User: A proline sits on a strand of my target, amid methionines, leucines and valines. The target is a carbohydrate kinase family protein from the TACK group, possibly just one domain, and I have a 69-residue minibinder for it.

Target: MSERIIFIGHTSIDKVKNIYGEREQPGGAALYSSIAAKTLYDNVGLISAIGKDYKYKHIFNIFKNKIIKEVRVPSTYFEIYYDEKWNAKYTKARIGAGRYVKAEIIPTHWMTRKNVFHISPMTPSKVERIIDRIRKYTPKSMISVNSWSGYMKDGKQRKHLMNIMKKVDLMVLNETEAKLLAKTDSLTQAMNLLKCKMLVVTLGSLGALIKMNDEIMMVPALTSMELKIMDTTGAGDSWCGAFLAAYKLTGEIAKAIITASLIATIKCTGWGFEELIKLRFQSADDVVKHILKIKERDKQKRLTEYFKRAI

Starting binder: SKEKLRELIKLQLRKVAEVKGLSYDDLFNRVKGFFNYIVDNSDEMSEIEIVFFQNKLFSMAKQYHKEQQ

Backbone model:
């Protein structure tokens, strides 16, 4: 029987503004991570919640295994502003229907040794309760989490995150999040203080640091990932989903990190998950081939724009 | 390009030195021969092959760190 990768967390309506304009789009950390995983692995499940105002329900049809709780309150909603350096500012955050993503909505027959679970950013006290329920029914299943810098500034929620790190198999953070969670400006100190069975700290274009068995190792990213960035929303979440799928397929952490970086890069070349939603890859080589197609398309687009100006 | 690859790997080595509490200059001198091999031969490698050799480079950095302990 094939193993499932189950994503638990928010699906949202996002309003995104960046240097290219603004738009309303489907989003949410669990939706980005599950769609990214779906590019590499077929047996992906999604557990989330929406309000009656959710106008993107057709997206859920790609998932054979899904629990999408529809509730009477509005959907999770985020307004996100990006400056010219791609620094994000959440100017509005309404959790709404996302409050109903709880331990109780997870079917007990999905809590089996064969399944891998990824819990996307939500209030850490709630995430810890979800983890505790999964551990009660299937103590050996792989559990992966990522988080958000906002929870690391609140002492209570930060403490829940430190407890979560002790209970899960994988924690994925970026460099800023690792420093915030460890309460230090030193990456060395953060890597020493943060204890998890496997800790991944992403470094953008440099690759990632992995801490496992008290050993720290660098895994590089591909050098040709210089693509035009259109929208970075959900890049970290896409990285997590792609990592779990690639690790499931290859059994190799380094290959999974490289593949996750490639998928996250592809996501960023378009708005939302538009560049991912229909993609299905058989290997990491197929992902590289797709990136080369994007680069050639961008070159020809610049030539077309040049000739329009000359006319 | 070879120059962009050279700069990228140097930045990665600086990050490794930072995280492991090593001298960058000492670490670079330890791996310099293989670093030059990767850069000089990169035109004849696929992007996946370049990453494979970068992984070997960082394994050398890991071994150097163990020797300093």
């Amino acid at each position: 029987m094939s193993e499932r990768i189950i994503f638990i967390g928010h699906t949202s309506i996002d309003k995104v503004k960046n240097i290219y304009g603004e738009r309303e789009q489907p989003g949410g950390a669990a939706l980005y991570s599950s769609i990214a995983a779906k590019t590499l692995y077929d047996n992906v499940g999604l557990i989330s919640a929406i309000g009656k105002d959710y106008k993107y329900k057709h997206i859920f049809n790609i998932f054979k295994n899904k629990i999408i709780k529809e509730v009477r309150v509005p959907s999770t909603y985020f307004e996100i502003y990006y400056d010219e350096k791609w620094n994000a500012k959440y100017t509005k955050a309404r959790i709404g229907a996302g409050r109903y993503v709880k331990a109780e909505i997870i079917p007990t027959h999905w809590m089996t040794r064969k399944n891998v679970f990824h819990i996307s950013p939500m209030t850490p006290s709630k995430v810890e309760r979800i983890i505790d329920r999964i551990r009660k029914y299937t103590p050996k299943s792989m559990i992966s989490v990522n988080s958000w810098s906002g929870y690391m500034k609140d002492g209570k929620q930060r403490k829940h995150l430190m407890n979560i790190m002790k209970k899960v198999d994988l924690m994925v953070l970026n460099e800023t999040e690792a420093k915030l969670l460890a309460k230090t400006d030193s990456l060395t100190q953060a890597m020493n203080l943060l204890k998890c069975k496997m800790l991944v700290v992403t470094l953008g274009s440099l690759g990632a640091l992995i801490k496992m068995n008290d050993e720290i190792m660098m895994v590089p990213a591909l050098t040709s990932m210089e693509l035009k960035i259109m929208d970075t929303t959900g890049a970290g979440d896409s990285w997590c989903g792609a990592f779990l799928a690639a690790y499931k397929l290859t059994g190799e952490i380094a290959k999974a990190i490289i593949t996750a970086s490639l998928i996250a890069t592809i996501k960023c070349t378009g708005w939302g998950f538009e560049e991912l939603i229909k993609l299905r890859f058989q290997s990491a080589d197929d992902v590289v081939k797709h990136i080369l197609k994007i680069k050639e398309r961008d070159k020809q687009k610049r030539l077309t724009e040049y000739f329009k100006r000359a006319i | 390009s070879k120059e962009k690859l050279r700069e990228l790997i140097k930045l990665q080595l600086r990050k490794v030195a930072e995280v492991k509490g090593l001298s960058y200059d000492d670490l670079f001198n330890r791996v310099k021969g293989f670093f030059n091999y990767i850069v000089d031969n990169s035109d004849e490698m696929s992007e996946i092959e370049i990453v494979f050799f970068q992984n070997k480079l960082f394994s050398m950095a890991k071994q150097y760190h163990k020797e300093q302990q």

How do they meet?

Model: All structures and outcomes here are computed, with no affinity measured. The proline is target P220, flanked by binder Q54, N55 and F58 on helix 3. On binder helix 1, Q12 and K20 hydrogen-bond to the target backbone, while K4 and K15 form salt bridges with target E226 and E175. Every target residue I mention is numbered above the binder's range. Each step is made on, and compared with, the incumbent, the best design so far.

User: Does V19M+E47D bind more tightly or more loosely than the start?

Model: Far more loosely, by prediction. Binder V19 nestles among target L187, L209 and I216, and E47 rests on L222. Methionine may be too long for the first spot, or aspartate too short for the second, but the variant has no reliable pose to examine. The start remains the incumbent.

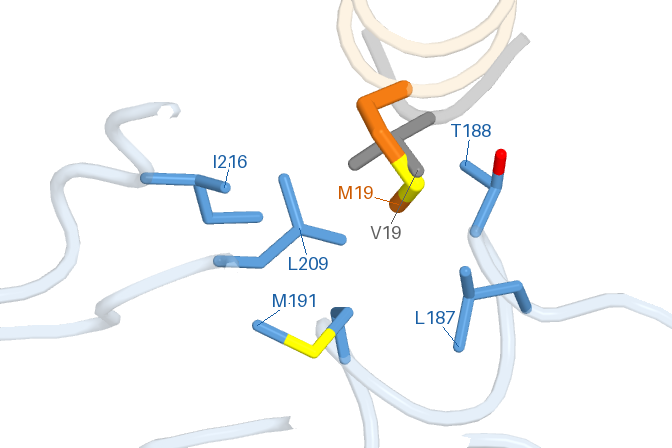
V19M near target L187, L209 and I216, with the old side chain gray, the new one orange and target residues blue. These views use one predicted model apiece and draw its polar contacts as dashes; the discussion ignores those that don't recur across predictions.

User: True or false: L8H+K62R boosts affinity.

Model: True, predicted affinity goes up, and both mutations carry forward. Binder L8 touches only target L206. Histidine keeps that contact, adds S205 and T223, and hydrogen-bonds to the S205 backbone, plausibly suiting this partly polar edge. Position 62 trades its E215 salt bridge for contact with M217, and V19 loses L209. The histidine looks the likelier cause, though it isn't isolated.

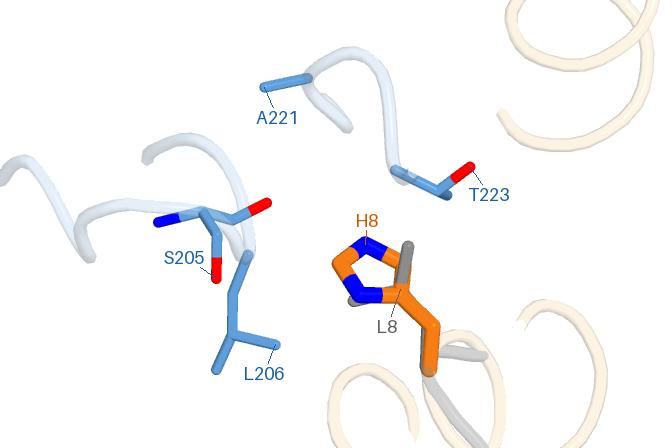
L8H beside target S205, L206 and T223.

User: Tell me if L5E+F58I compromises binding.

Model: Yes, modelled binding is compromised, so neither stays. Binder E5 adds a hydrogen bond to target T223, and K15 and V19 pick up L203 and L209. However, F58 spans M218 and P220, whereas isoleucine reaches only M218. Losing the ring against the proline may outweigh those gains.

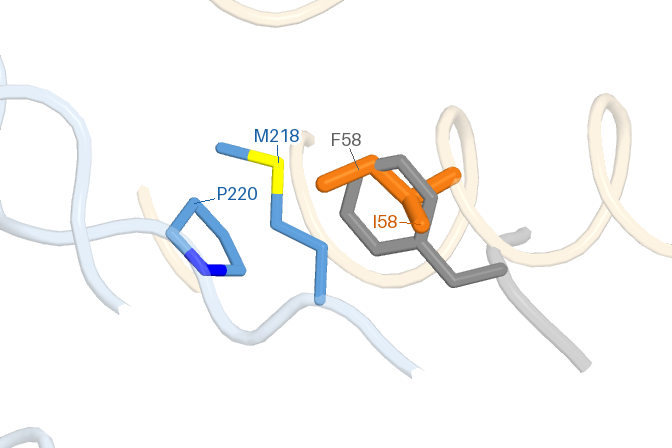
F58I with target M218 and P220.

User: Does Q12A+E47Q help or harm?

Model: It harms predicted binding greatly and is dropped. Binder Q12 hydrogen-bonds to the target L206 backbone and lies against L206 and M218. Alanine cannot make that side-chain bond, which seems more disruptive than removing the charge of E47 beside L222. Without a credible pose, that remains an inference.

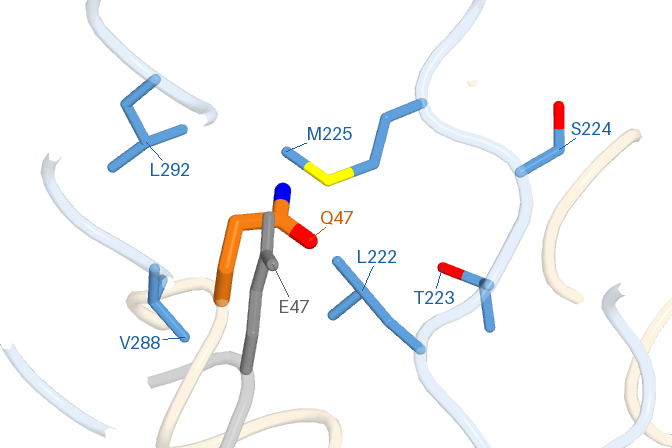
E47Q near target L222, S224 and L292.

User: Would ordering H8L+K66Y give me a better binder?

Model: No, a much worse one is expected, and the incumbent stands. The pair removes binder H8's hydrogen bond to target S205 and K66's salt bridge with E215, and no dependable complex emerges. The start docks with leucine at 8, so that reversion alone seems unlikely to explain so large a loss.

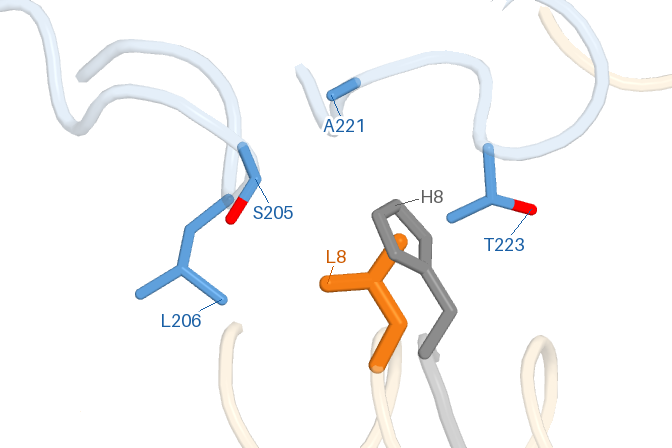
H8L by target S205, L206 and T223.

User: Is N55Q tighter or looser than the incumbent?

Model: Neither; it is predicted to bind about as well and isn't kept. Both amides lean on target P220, and glutamine's extra methylene finds no new partner.

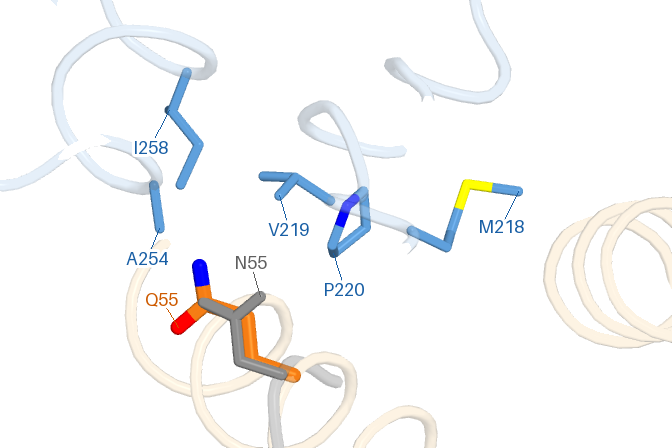
N55Q near target V219, P220 and A254.

User: True or false: K4H+H8L raises affinity.

Model: False; computed affinity goes down, so the incumbent stays. Binder H4, usually uncharged, touches target E226 without lysine's salt bridge. L8 retains L206 but gives up S205 and T223. A polar link disappears at each position, and either loss could matter.

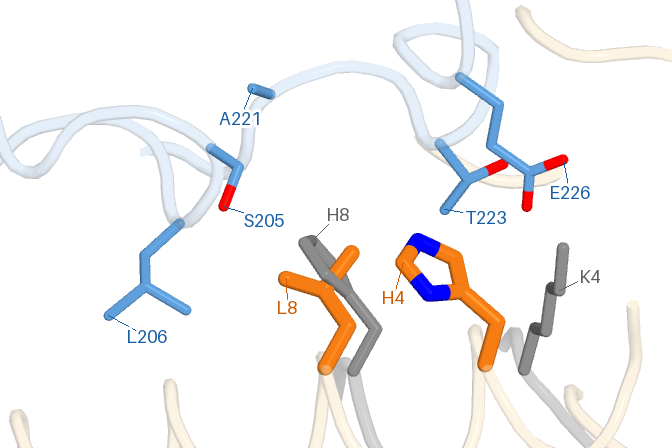
K4H and H8L with target S205, L206, T223 and E226.

User: Does K15R+F58Y compromise binding?

Model: Yes, in the model, and it is set aside. Binder R15 keeps the salt bridge with target E175, but loses lysine's packing on L187 and M218 and comes close to the positive K179. Y58 covers M218 and P220 just as phenylalanine does. The contacts point toward arginine, though tyrosine's hydroxyl could also be costly on this greasy surface.

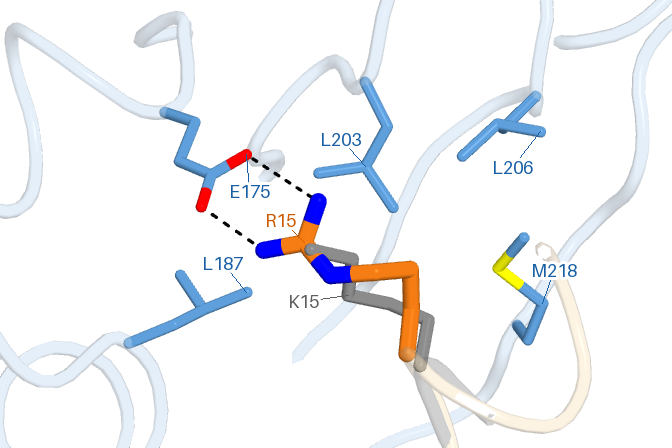
K15R among target E175, L187 and M218.

User: Tell me plainly whether F52N helps or harms.

Model: It helps, according to the prediction, and joins the incumbent. Neither phenylalanine nor asparagine at binder position 52 touches the target consistently, so the contacts don't explain the gain. An effect on the binder's own helices is possible.

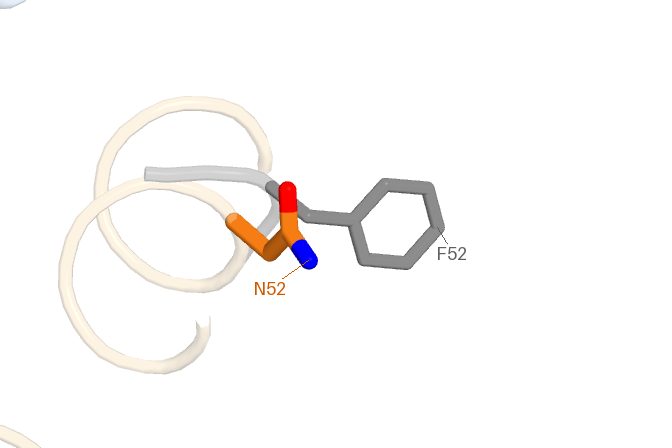
F52N, with no target residue near enough to be drawn.

User: Would H8Q+N55E be a better binder to order?

Model: No, it is predicted to be worse, so neither is adopted. Binder Q8 preserves the hydrogen bond to target S205 but packs only against T223, suggesting that histidine's ring offers more than a donor. E55 still touches P220, bringing a charge to a nonpolar patch. K15 gains L187, yet the pair still falls short.

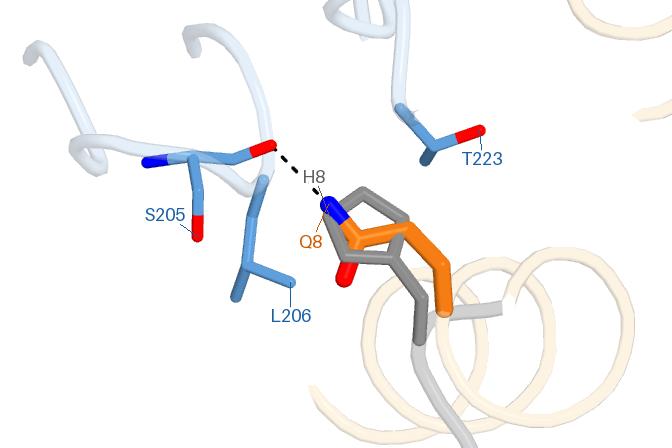
H8Q next to target S205, L206 and T223.

User: Does E47K+N55Y tighten or loosen binding?

Model: It loosens modelled binding and is discarded. Binder E47 hydrogen-bonds to target S224 in the incumbent, while lysine merely grazes L222, T223 and S224. Y55 spreads beyond P220 to M217, V219 and A254, but L5 loses T223. Broader contact at one position doesn't guarantee a better interface.

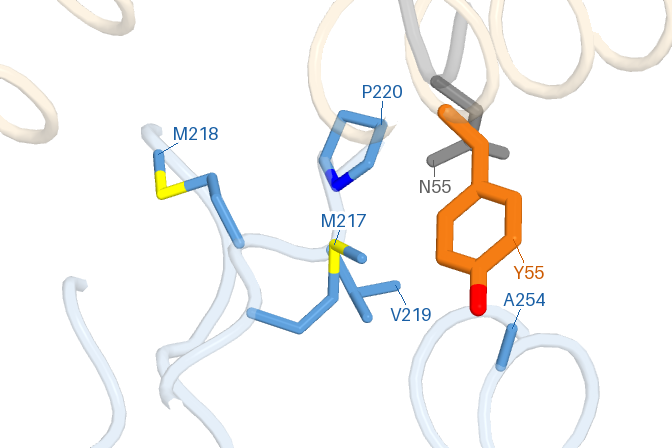
N55Y with target M217, V219, P220 and A254.

User: True or false: V16I+N55Q improves affinity.

Model: True, expected affinity rises, making this the incumbent. Binder position 16 stays on target M218 and 55 on P220, while L5 loses T223 and R62 loses a salt bridge it has regained with E215. These contacts don't explain the gain. Since N55Q alone is neutral in an earlier background, isoleucine may be fitting M218 more snugly.

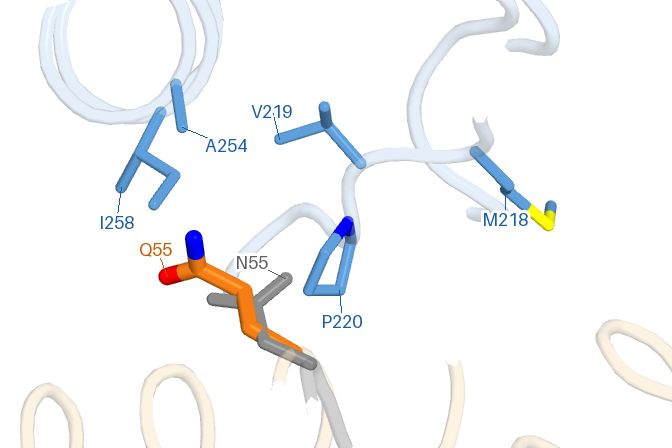
N55Q beside target M218, V219 and P220.

User: Tell me if K20Y+E47L compromises binding.

Model: It doesn't; it strengthens predicted binding, and both mutations are kept. Like lysine, binder Y20 lies on target I216 and hydrogen-bonds to its backbone. Position 47 exchanges its S224 hydrogen bond and M225 contact for packing against L222 and L292, and F58 gains V219. Leucine between leucines is a plausible reason, though tyrosine may share the credit.

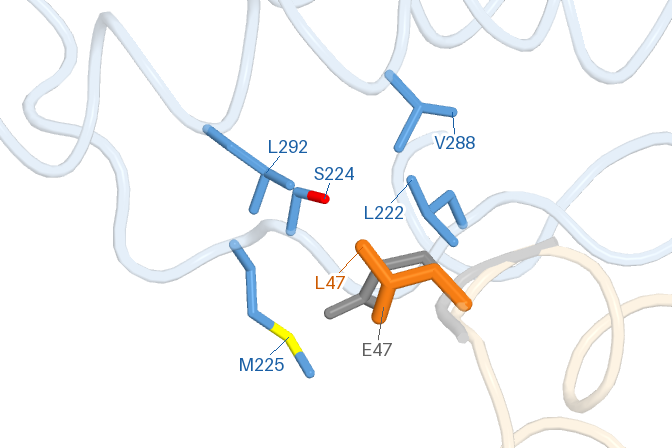
E47L among target L222, S224, M225 and L292.

User: Does I48N+V51N help or harm?

Model: Neither, really, as computed, so the incumbent holds. Binder I48 rests on target V288, whereas asparagine only brushes it, L222 and D285. N51 keeps valine's L222 contact, loses I258 and hydrogen-bonds to the P220 backbone. Elsewhere L47 loses L222, F58 loses V219 and L5 regains T223. The new bond may offset the thinner packing.

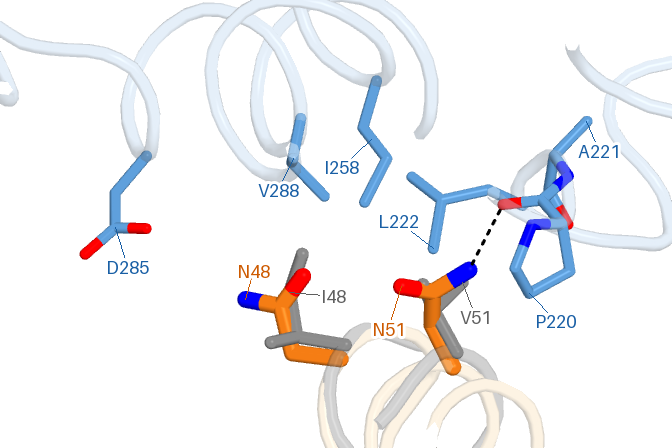
I48N and V51N near target P220, L222, I258 and V288.

User: Would ordering K15D+Q54V get me a better binder?

Model: No, a far worse one by prediction, and it goes no further. Binder K15 pairs with target E175 and lies along L203 and L206. Aspartate would probably repel E175, while valine shortens the side chain that reaches P220 from position 54. No trustworthy pose is available to separate the effects.

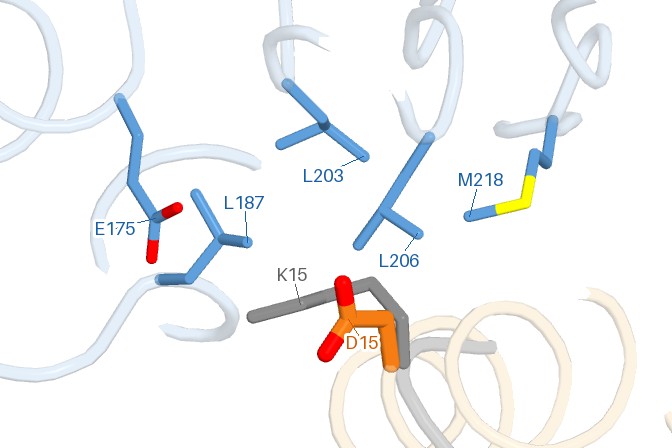
K15D near target E175, L203 and L206.

User: Does E18W+Q55M bind more tightly or more loosely?

Model: More loosely, in the model, so it isn't retained. Tryptophan removes binder E18's like-charge approach to target E175 and keeps the backbone hydrogen bond to T188. M55 adds V219 to its P220 contact, but F58 loses V219. The contacts don't clearly account for the drop.

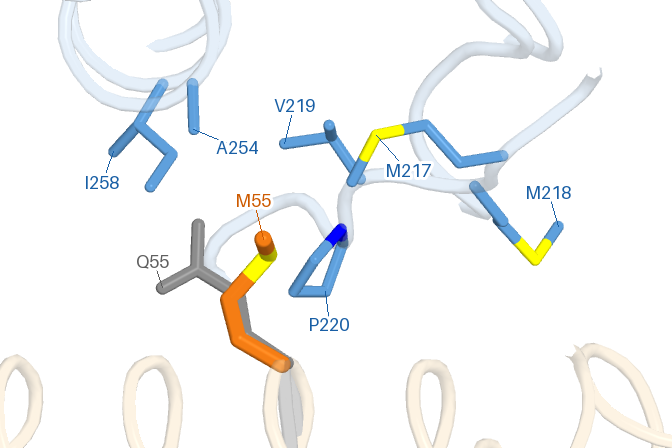
Q55M by target V219 and P220.

User: Which design comes out best, and what does this target want?

Model: The best carries L8H+V16I+K20Y+E47L+F52N+N55Q+K62R. It has a confidently modelled interface and is predicted to bind far better than the start.

Final binder: SKEKLREHIKLQLRKIAEVYGLSYDDLFNRVKGFFNYIVDNSDEMSLIEIVNFQQKLFSMARQYHKEQQ

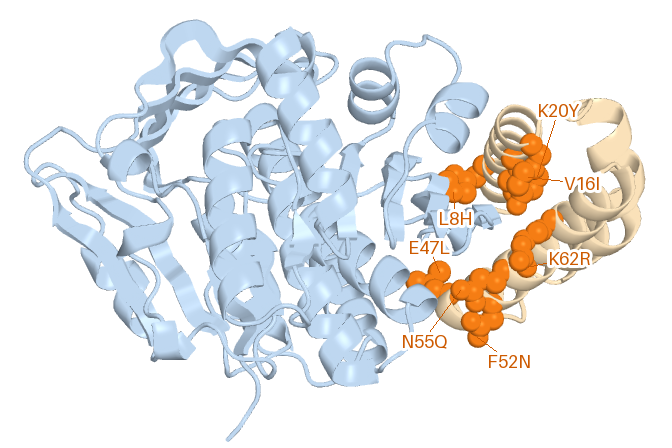
The whole final complex, with the target pale blue, the binder pale orange and side chains that differ from the start as orange spheres.

The predictions favor nonpolar cover along the target's strand from I216 to P220 and onward to L222. On the binder, that means branched side chains at 16 and 19, phenylalanine at 58 across M218, V219 and P220, and leucine at 47 against L222 and L292. Amides at 54 and 55 flank the proline, while 48 and 51 tolerate a paired switch to asparagine. Away from the contacts, asparagine is preferred to phenylalanine at 52.

They also favor hydrogen bonds to the target backbone, from binder H8 to S205, Q12 to L206 and Y20 to I216. Positive side chains complete the interface: K4 at target E226, K15 at E175, and R62 and K66 at E215.

They disfavor replacing binder H8 or K15, trimming Q12, removing the ring at 58, giving up the lysines at 4 and 66, and putting acidic or large nonpolar residues at 55. All these cautions come from paired mutations, so blame at any one position is tentative.